# Mutating a minibinder against an archaeal DUF5611 protein

The target is a DUF5611 domain-containing protein from Archaea.

Target sequence: MRNYEVKRGHGKTLEKGGLRKRLAEVFDGVSDKGDWHVASYGALQQVTVRMVSKTEIELDSQLDTTASLEVATDTHKRFNKFLEIVTGFTAKQRNTRAKAKAKAEAKAAAAQENGD

Starting binder: QKSIFEFFFERSDEFDDDDVEAMIRFAWRMNRLIENQGISAEEAFRILISRLSGKQKEKAERFYREFRRQ

All structures and effects described here come from a prediction model, not from measurement, so real binding may differ.

## F to L at position 9

Once the binder carries F to L at position 9, binding is expected to fall far below that of the starting design, our first template. F9, in the binder's first helix, lies against target L63, T75, H76 and F79. Leucine may fill that space less well, but the model cannot place this candidate reliably, so there are no new contacts to compare.

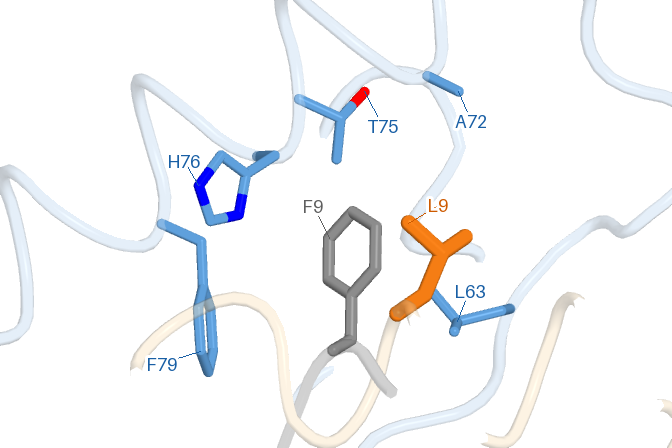
F to L at position 9, with the old side chain gray, the new one orange, and target L63, A72, T75, H76 and F79 blue. In every panel, a dashed line is a polar contact in that particular model; the text counts only contacts that most of the models share.

## F to M at position 9 and E to S at position 10

As a result of F to M at position 9 and E to S at position 10, predicted affinity drops sharply. Methionine reaches target L63 and H76 but misses T75 and F79. Where E10 hydrogen bonds to target M1, R2, Y4 and S61, serine keeps only the backbone bond to R2. Either mutation could be responsible.

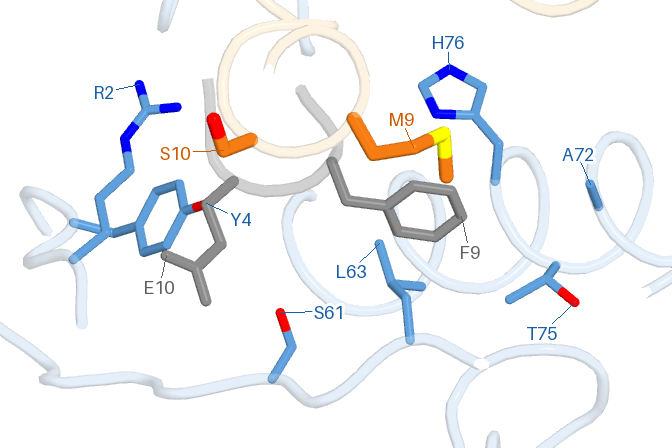
F to M at position 9 and E to S at position 10, near target R2, S61, L63 and H76.

## E to A at position 10

The candidate with E to A at position 10 underperforms the template in predicted binding. Alanine still bonds to target R2 and Y4 through its backbone, but has no carboxylate for M1 and S61. Those side-chain bonds appear to be worth having, even though they put a negative charge near target D60.

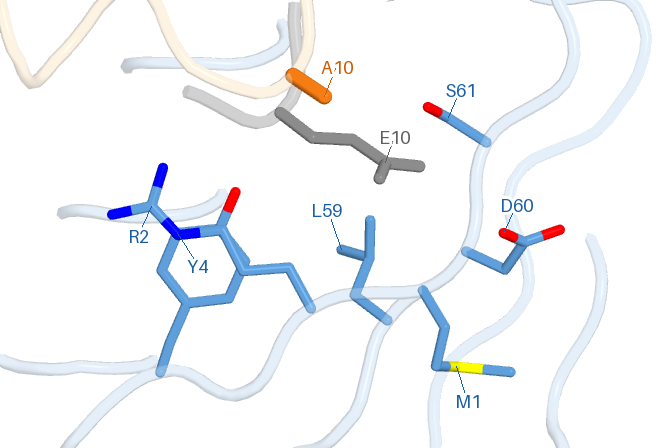
E to A at position 10, near target M1, R2, Y4, D60 and S61.

## E to D at position 14

If E to D at position 14 is engineered into the binder, the target is expected to find it a tighter partner. At the end of the first helix, E14 makes a backbone hydrogen bond to target N95. D14 instead forms a salt bridge with target R2, taking over from binder D13. The shorter side chain may hold its charge in a better place for that arginine. This candidate becomes the template.

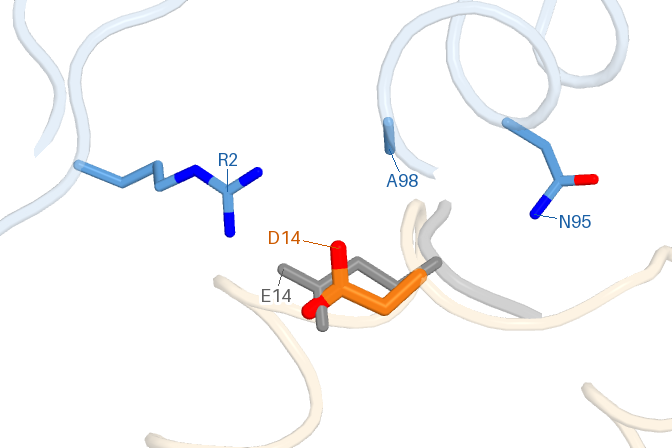
E to D at position 14, with target R2, N95 and A98.

## E to W at position 6

E to W at position 6 leads to a large predicted affinity loss. E6, in the first helix, rests on target Q62 and L63 and hydrogen bonds to the L63 backbone. Tryptophan still touches L63 but bonds to target S61 instead, while binder K2 loses its links to D60 and S61. The bulky ring seems to disrupt the polar network along this target strand.

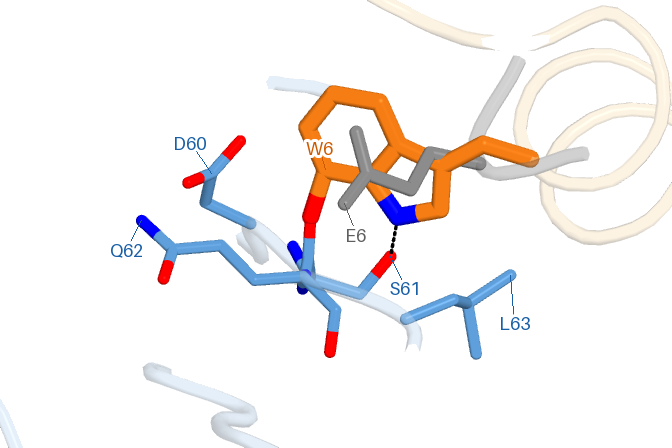
E to W at position 6, beside target D60, S61, Q62 and L63.

## K to I at position 2

The candidate with K to I at position 2 is predicted to bind worse than the template. K2, in the binder's opening loop, forms a salt bridge with target D60 and a hydrogen bond to the S61 backbone. The isoleucine side chain can make neither and finds no lasting contact. Farther away, binder D13 and D16 lose bonds to target N95 and K99.

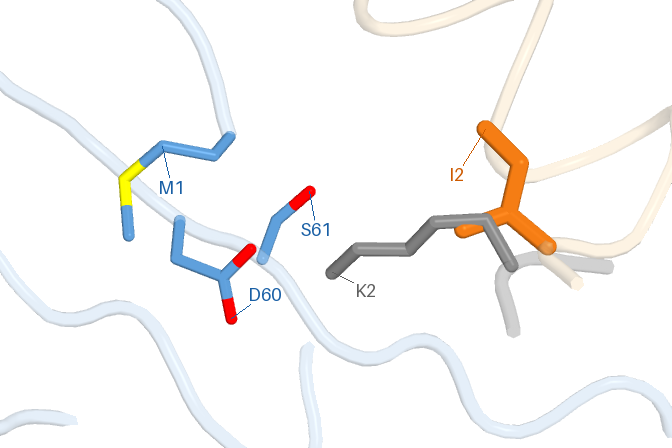
K to I at position 2, with target M1, D60 and S61.

## K to N at position 2 and D to F at position 13

With K to N at position 2 and D to F at position 13 in place, binding is expected to decrease greatly. N2 loses the lysine's hold on the target. F13 gives up the aspartate's salt bridge to target R94 and backbone bond to N95, settling against H76 and F79 as the binder shifts. Binder F9 loses target F79, so the two binder rings may be competing, though neither mutation is tested alone.

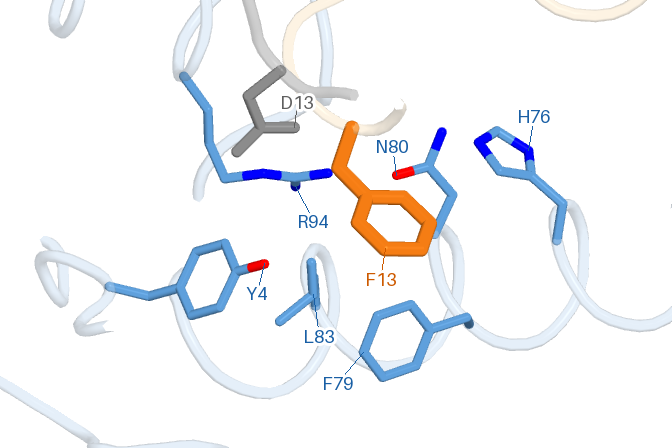
D to F at position 13, among target H76, F79, N80 and R94.

## F to L at position 5

As a result of F to L at position 5, predicted affinity increases. F5, in the first helix, contacts target L63 and A72, whereas leucine contacts only L63. The contacts do not explain the gain, although a smaller hydrophobic side chain might let the helix seat more comfortably. L5 joins D14 in the template.

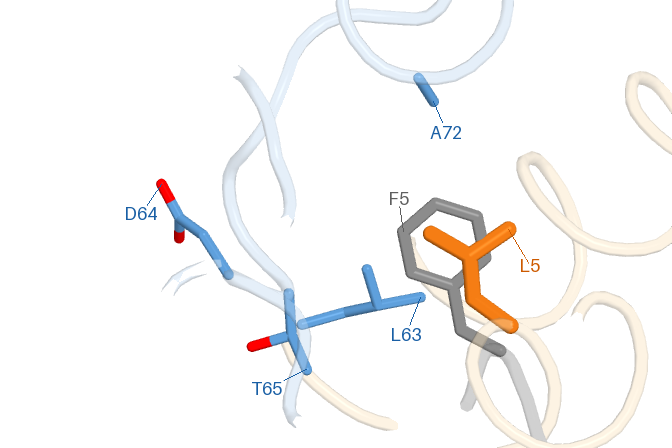
F to L at position 5, near target L63, T65 and A72.

## F to I at position 9

In modelled binding, the candidate with F to I at position 9 underperforms the new template. Isoleucine keeps target L63, H76 and F79 but loses T75, and neighboring binder F8 comes away from H76. A short, branched side chain probably cannot cover this patch as a flat ring does.

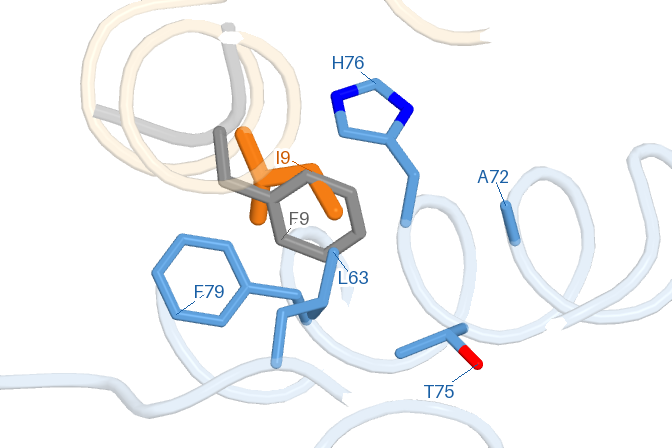
F to I at position 9, facing target L63, T75, H76 and F79.

## L to I at position 5 and E to H at position 6

Build in L to I at position 5 and E to H at position 6, and the binder is predicted to be a much looser partner. Residue 5 moves from target L63 to T65. Histidine trades the glutamate's bond to the L63 backbone for bonds to target S61, and binder K2 lets go of D60 and S61. This resembles tryptophan at position 6, but the isoleucine may contribute too.

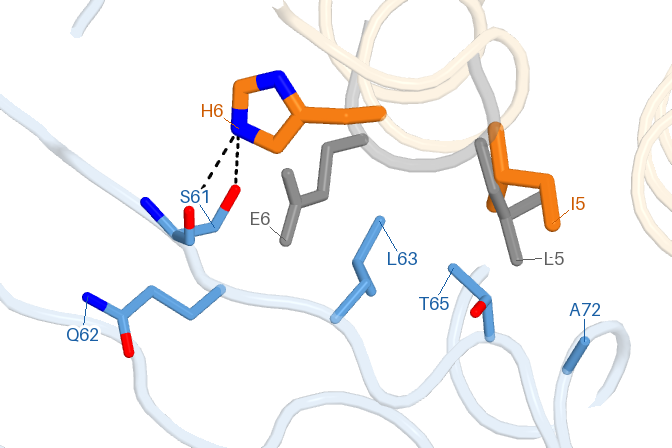
L to I at position 5 and E to H at position 6, with target S61, Q62, L63 and T65.

## F to L at position 9 on the updated template

On the template carrying L5 and D14, F to L at position 9 gives a predicted affinity loss. This time the binder can be placed: L9 touches target L44, L63, H76 and F79 but misses T75, and binder L5 loses L63. Methionine and isoleucine also miss T75, which suggests that the reach of phenylalanine matters as well as its hydrophobicity.

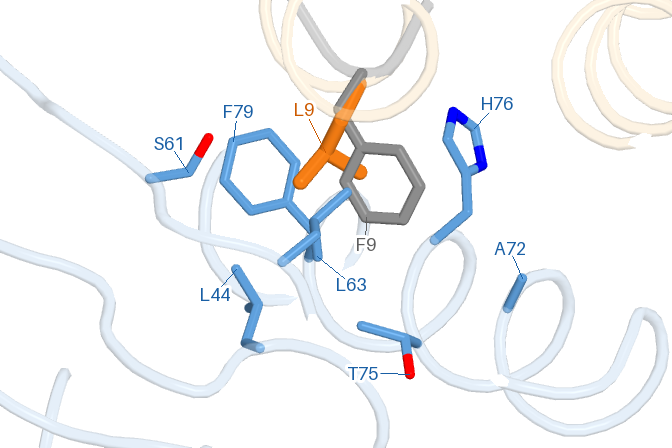
F to L at position 9, among target L44, L63, T75, H76 and F79.

## S to N at position 3

The candidate with S to N at position 3 is predicted to bind about as well as the template. Serine in this loop only grazes target T65, while the longer asparagine rests against it. Other contacts come and go, including the loss of binder E6 against target Q62, with no net benefit. The template keeps S3.

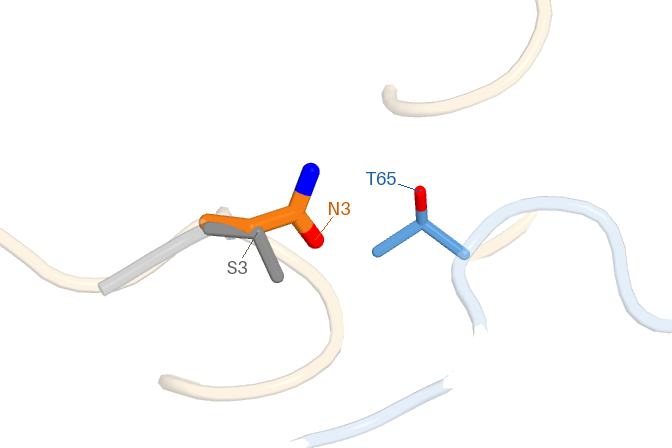
S to N at position 3, beside target T65.

## N to S at position 31

Once N to S at position 31 is introduced, binding is expected to stay level. N31, in the second helix, lies against target T65 and hydrogen bonds to its backbone, whereas serine hardly reaches it. That bond may be dispensable, or offset by new contacts such as binder R32 against target T66. N31 stays.

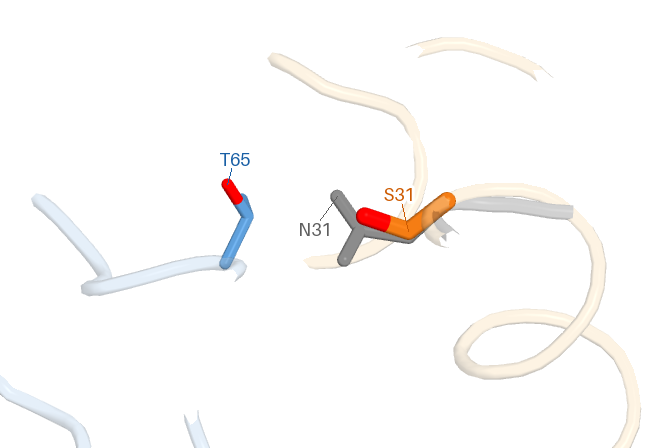
N to S at position 31, beside target T65.

## K to I at position 2 on the updated template

With K to I at position 2 made on the template that now has L5, predicted affinity holds. Isoleucine again gives up the bonds to target D60 and S61 and makes no stable replacement. The contacts do not show why this is costly earlier and tolerated here, so the lysine's value seems to depend on context. K2 is retained.

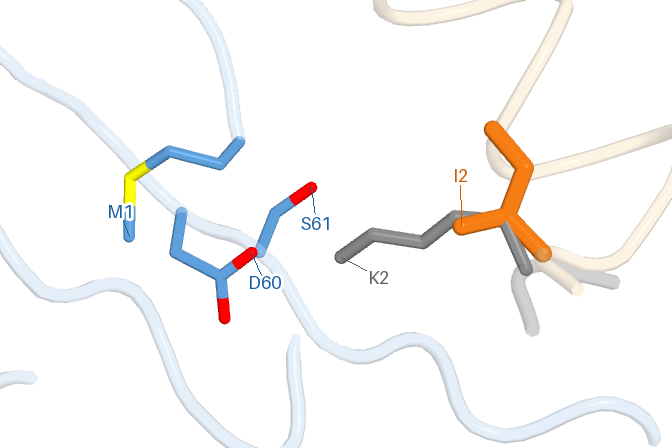
K to I at position 2, near target M1, D60 and S61.

## I to W at position 24

The candidate with I to W at position 24 falls far short of the template in predicted binding. I24, in the second helix, sits against target H76. Tryptophan instead spreads over target L69, A72 and T73 and hydrogen bonds to T73. Meanwhile, binder L5, S12 and W28 lose contacts with target L63, H76 and A67 respectively, suggesting that the large ring disturbs the fit elsewhere.

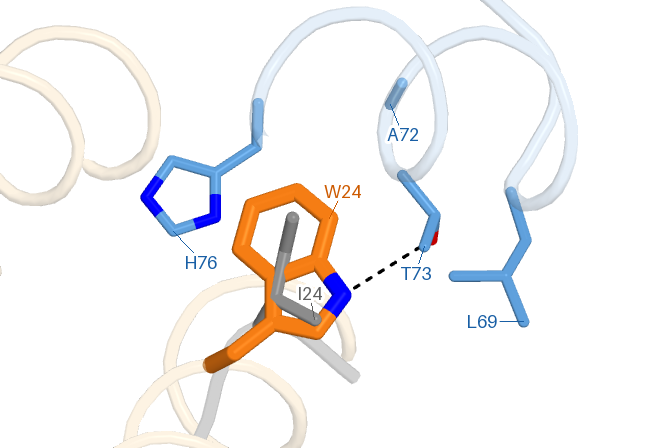
I to W at position 24, with target L69, A72, T73 and H76.

## E to H at position 6 and I to Y at position 24

If E to H at position 6 and I to Y at position 24 go in together, the target is expected to find the binder a far looser partner. Tyrosine keeps target H76 and adds packing and a hydrogen bond at A72. Histidine again switches its hydrogen bonding from target L63 to S61, and binder K2 again loses its partners. Both are bulkier residues, and their effects cannot be separated here.

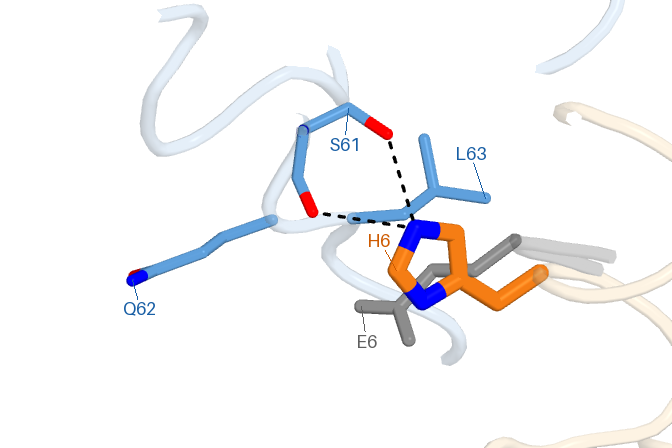
E to H at position 6, beside target S61, Q62 and L63.

## E to T at position 6

E to T at position 6 yields predicted affinity on a par with the template. Threonine loses target Q62 but keeps both the packing against L63 and the hydrogen bond to its backbone. Set beside tryptophan and histidine, this suggests that preserving that bond without crowding matters more than negative charge. The template keeps E6.

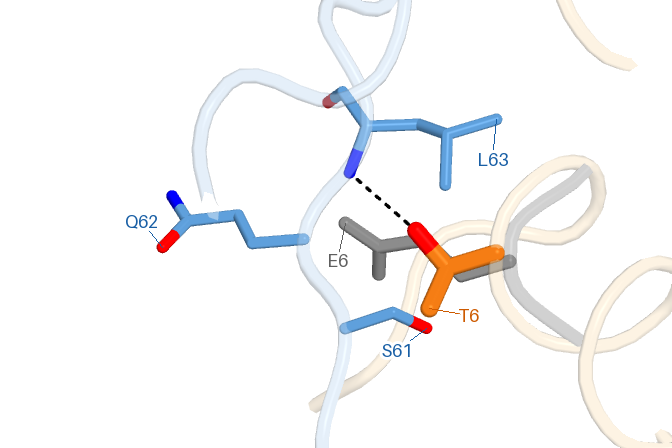
E to T at position 6, beside target S61, Q62 and L63.

## D to Q at position 17 and I to L at position 24

The candidate with D to Q at position 17 and I to L at position 24 is predicted to bind better than the template. Both sit in the second helix. D17 only brushes target A91 and K92, while the longer glutamine lies against both. Residue 24 moves from target H76 to T73 without adding bulk. Either mutation could supply the gain, and both enter the template.

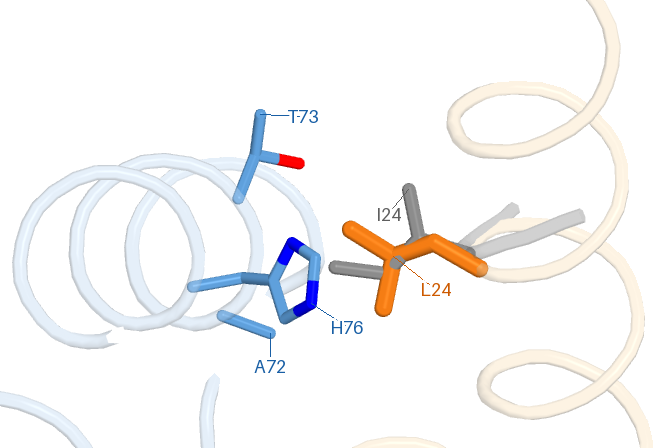
I to L at position 24, with target A72, T73 and H76.

## L to R at position 5

Once L to R at position 5 is made, binding is expected to drop far below the template's. Arginine leaves target L63 to lie against T65 and bond to its backbone, while binder N31 loses its own bond there. A long, charged side chain appears to be a poor substitute for hydrophobic contact with L63, and L5 stays.

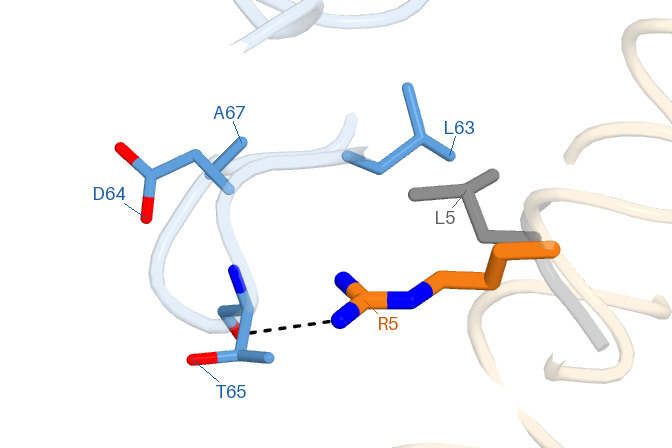
L to R at position 5, near target L63, D64, T65 and A67.

## The best design and what this target wants

The best design overall is: QKSILEFFFERSDDFDQDDVEAMLRFAWRMNRLIENQGISAEEAFRILISRLSGKQKEKAERFYREFRRQ

It carries F to L at position 5, E to D at position 14, D to Q at position 17 and I to L at position 24. It is predicted to bind far better than the starting design, with a confidently modelled interface.

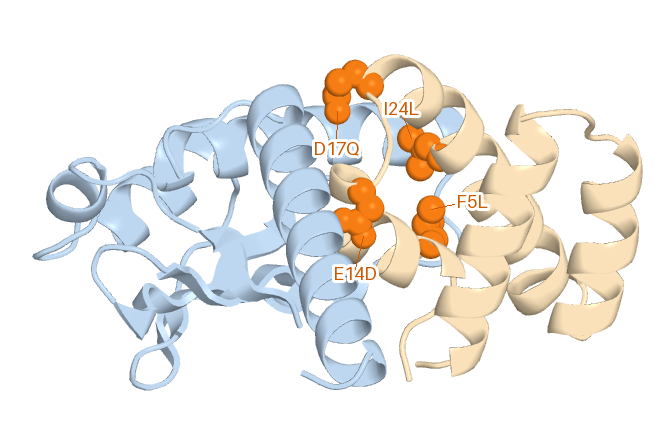
The final complex, with the target pale blue, the binder pale orange and the side chains that differ from the start as orange spheres.

The predictions favor a hydrophobic center on the binder's first helix, with phenylalanine at position 9 spanning target L63, T75, H76 and F79, and leucine at position 5 against L63. Around it they favor well-placed polar groups: glutamate or threonine at position 6 for the target's L63 backbone, glutamate at position 10 for its N terminus, and aspartate at position 14 for R2. Binder D13 pairs with target R94, though its value is never isolated.

On the second helix, the predictions favor Q17 and L24 as a pair, with glutamine against target A91 and K92 and leucine against T73. Binder R25 and W28 cover target L69 but are untested. Positions 3 and 31 tolerate the polar swaps tried, and the benefit of K2 depends on the template.

The predictions argue against aliphatic replacements for F9, trimming E10, arginine at position 5, and large rings at positions 6 and 24. Tryptophan at either of those last two sites makes new hydrogen bonds yet is predicted to bind much worse, so weigh each new contact against what the rest of the binder gives up.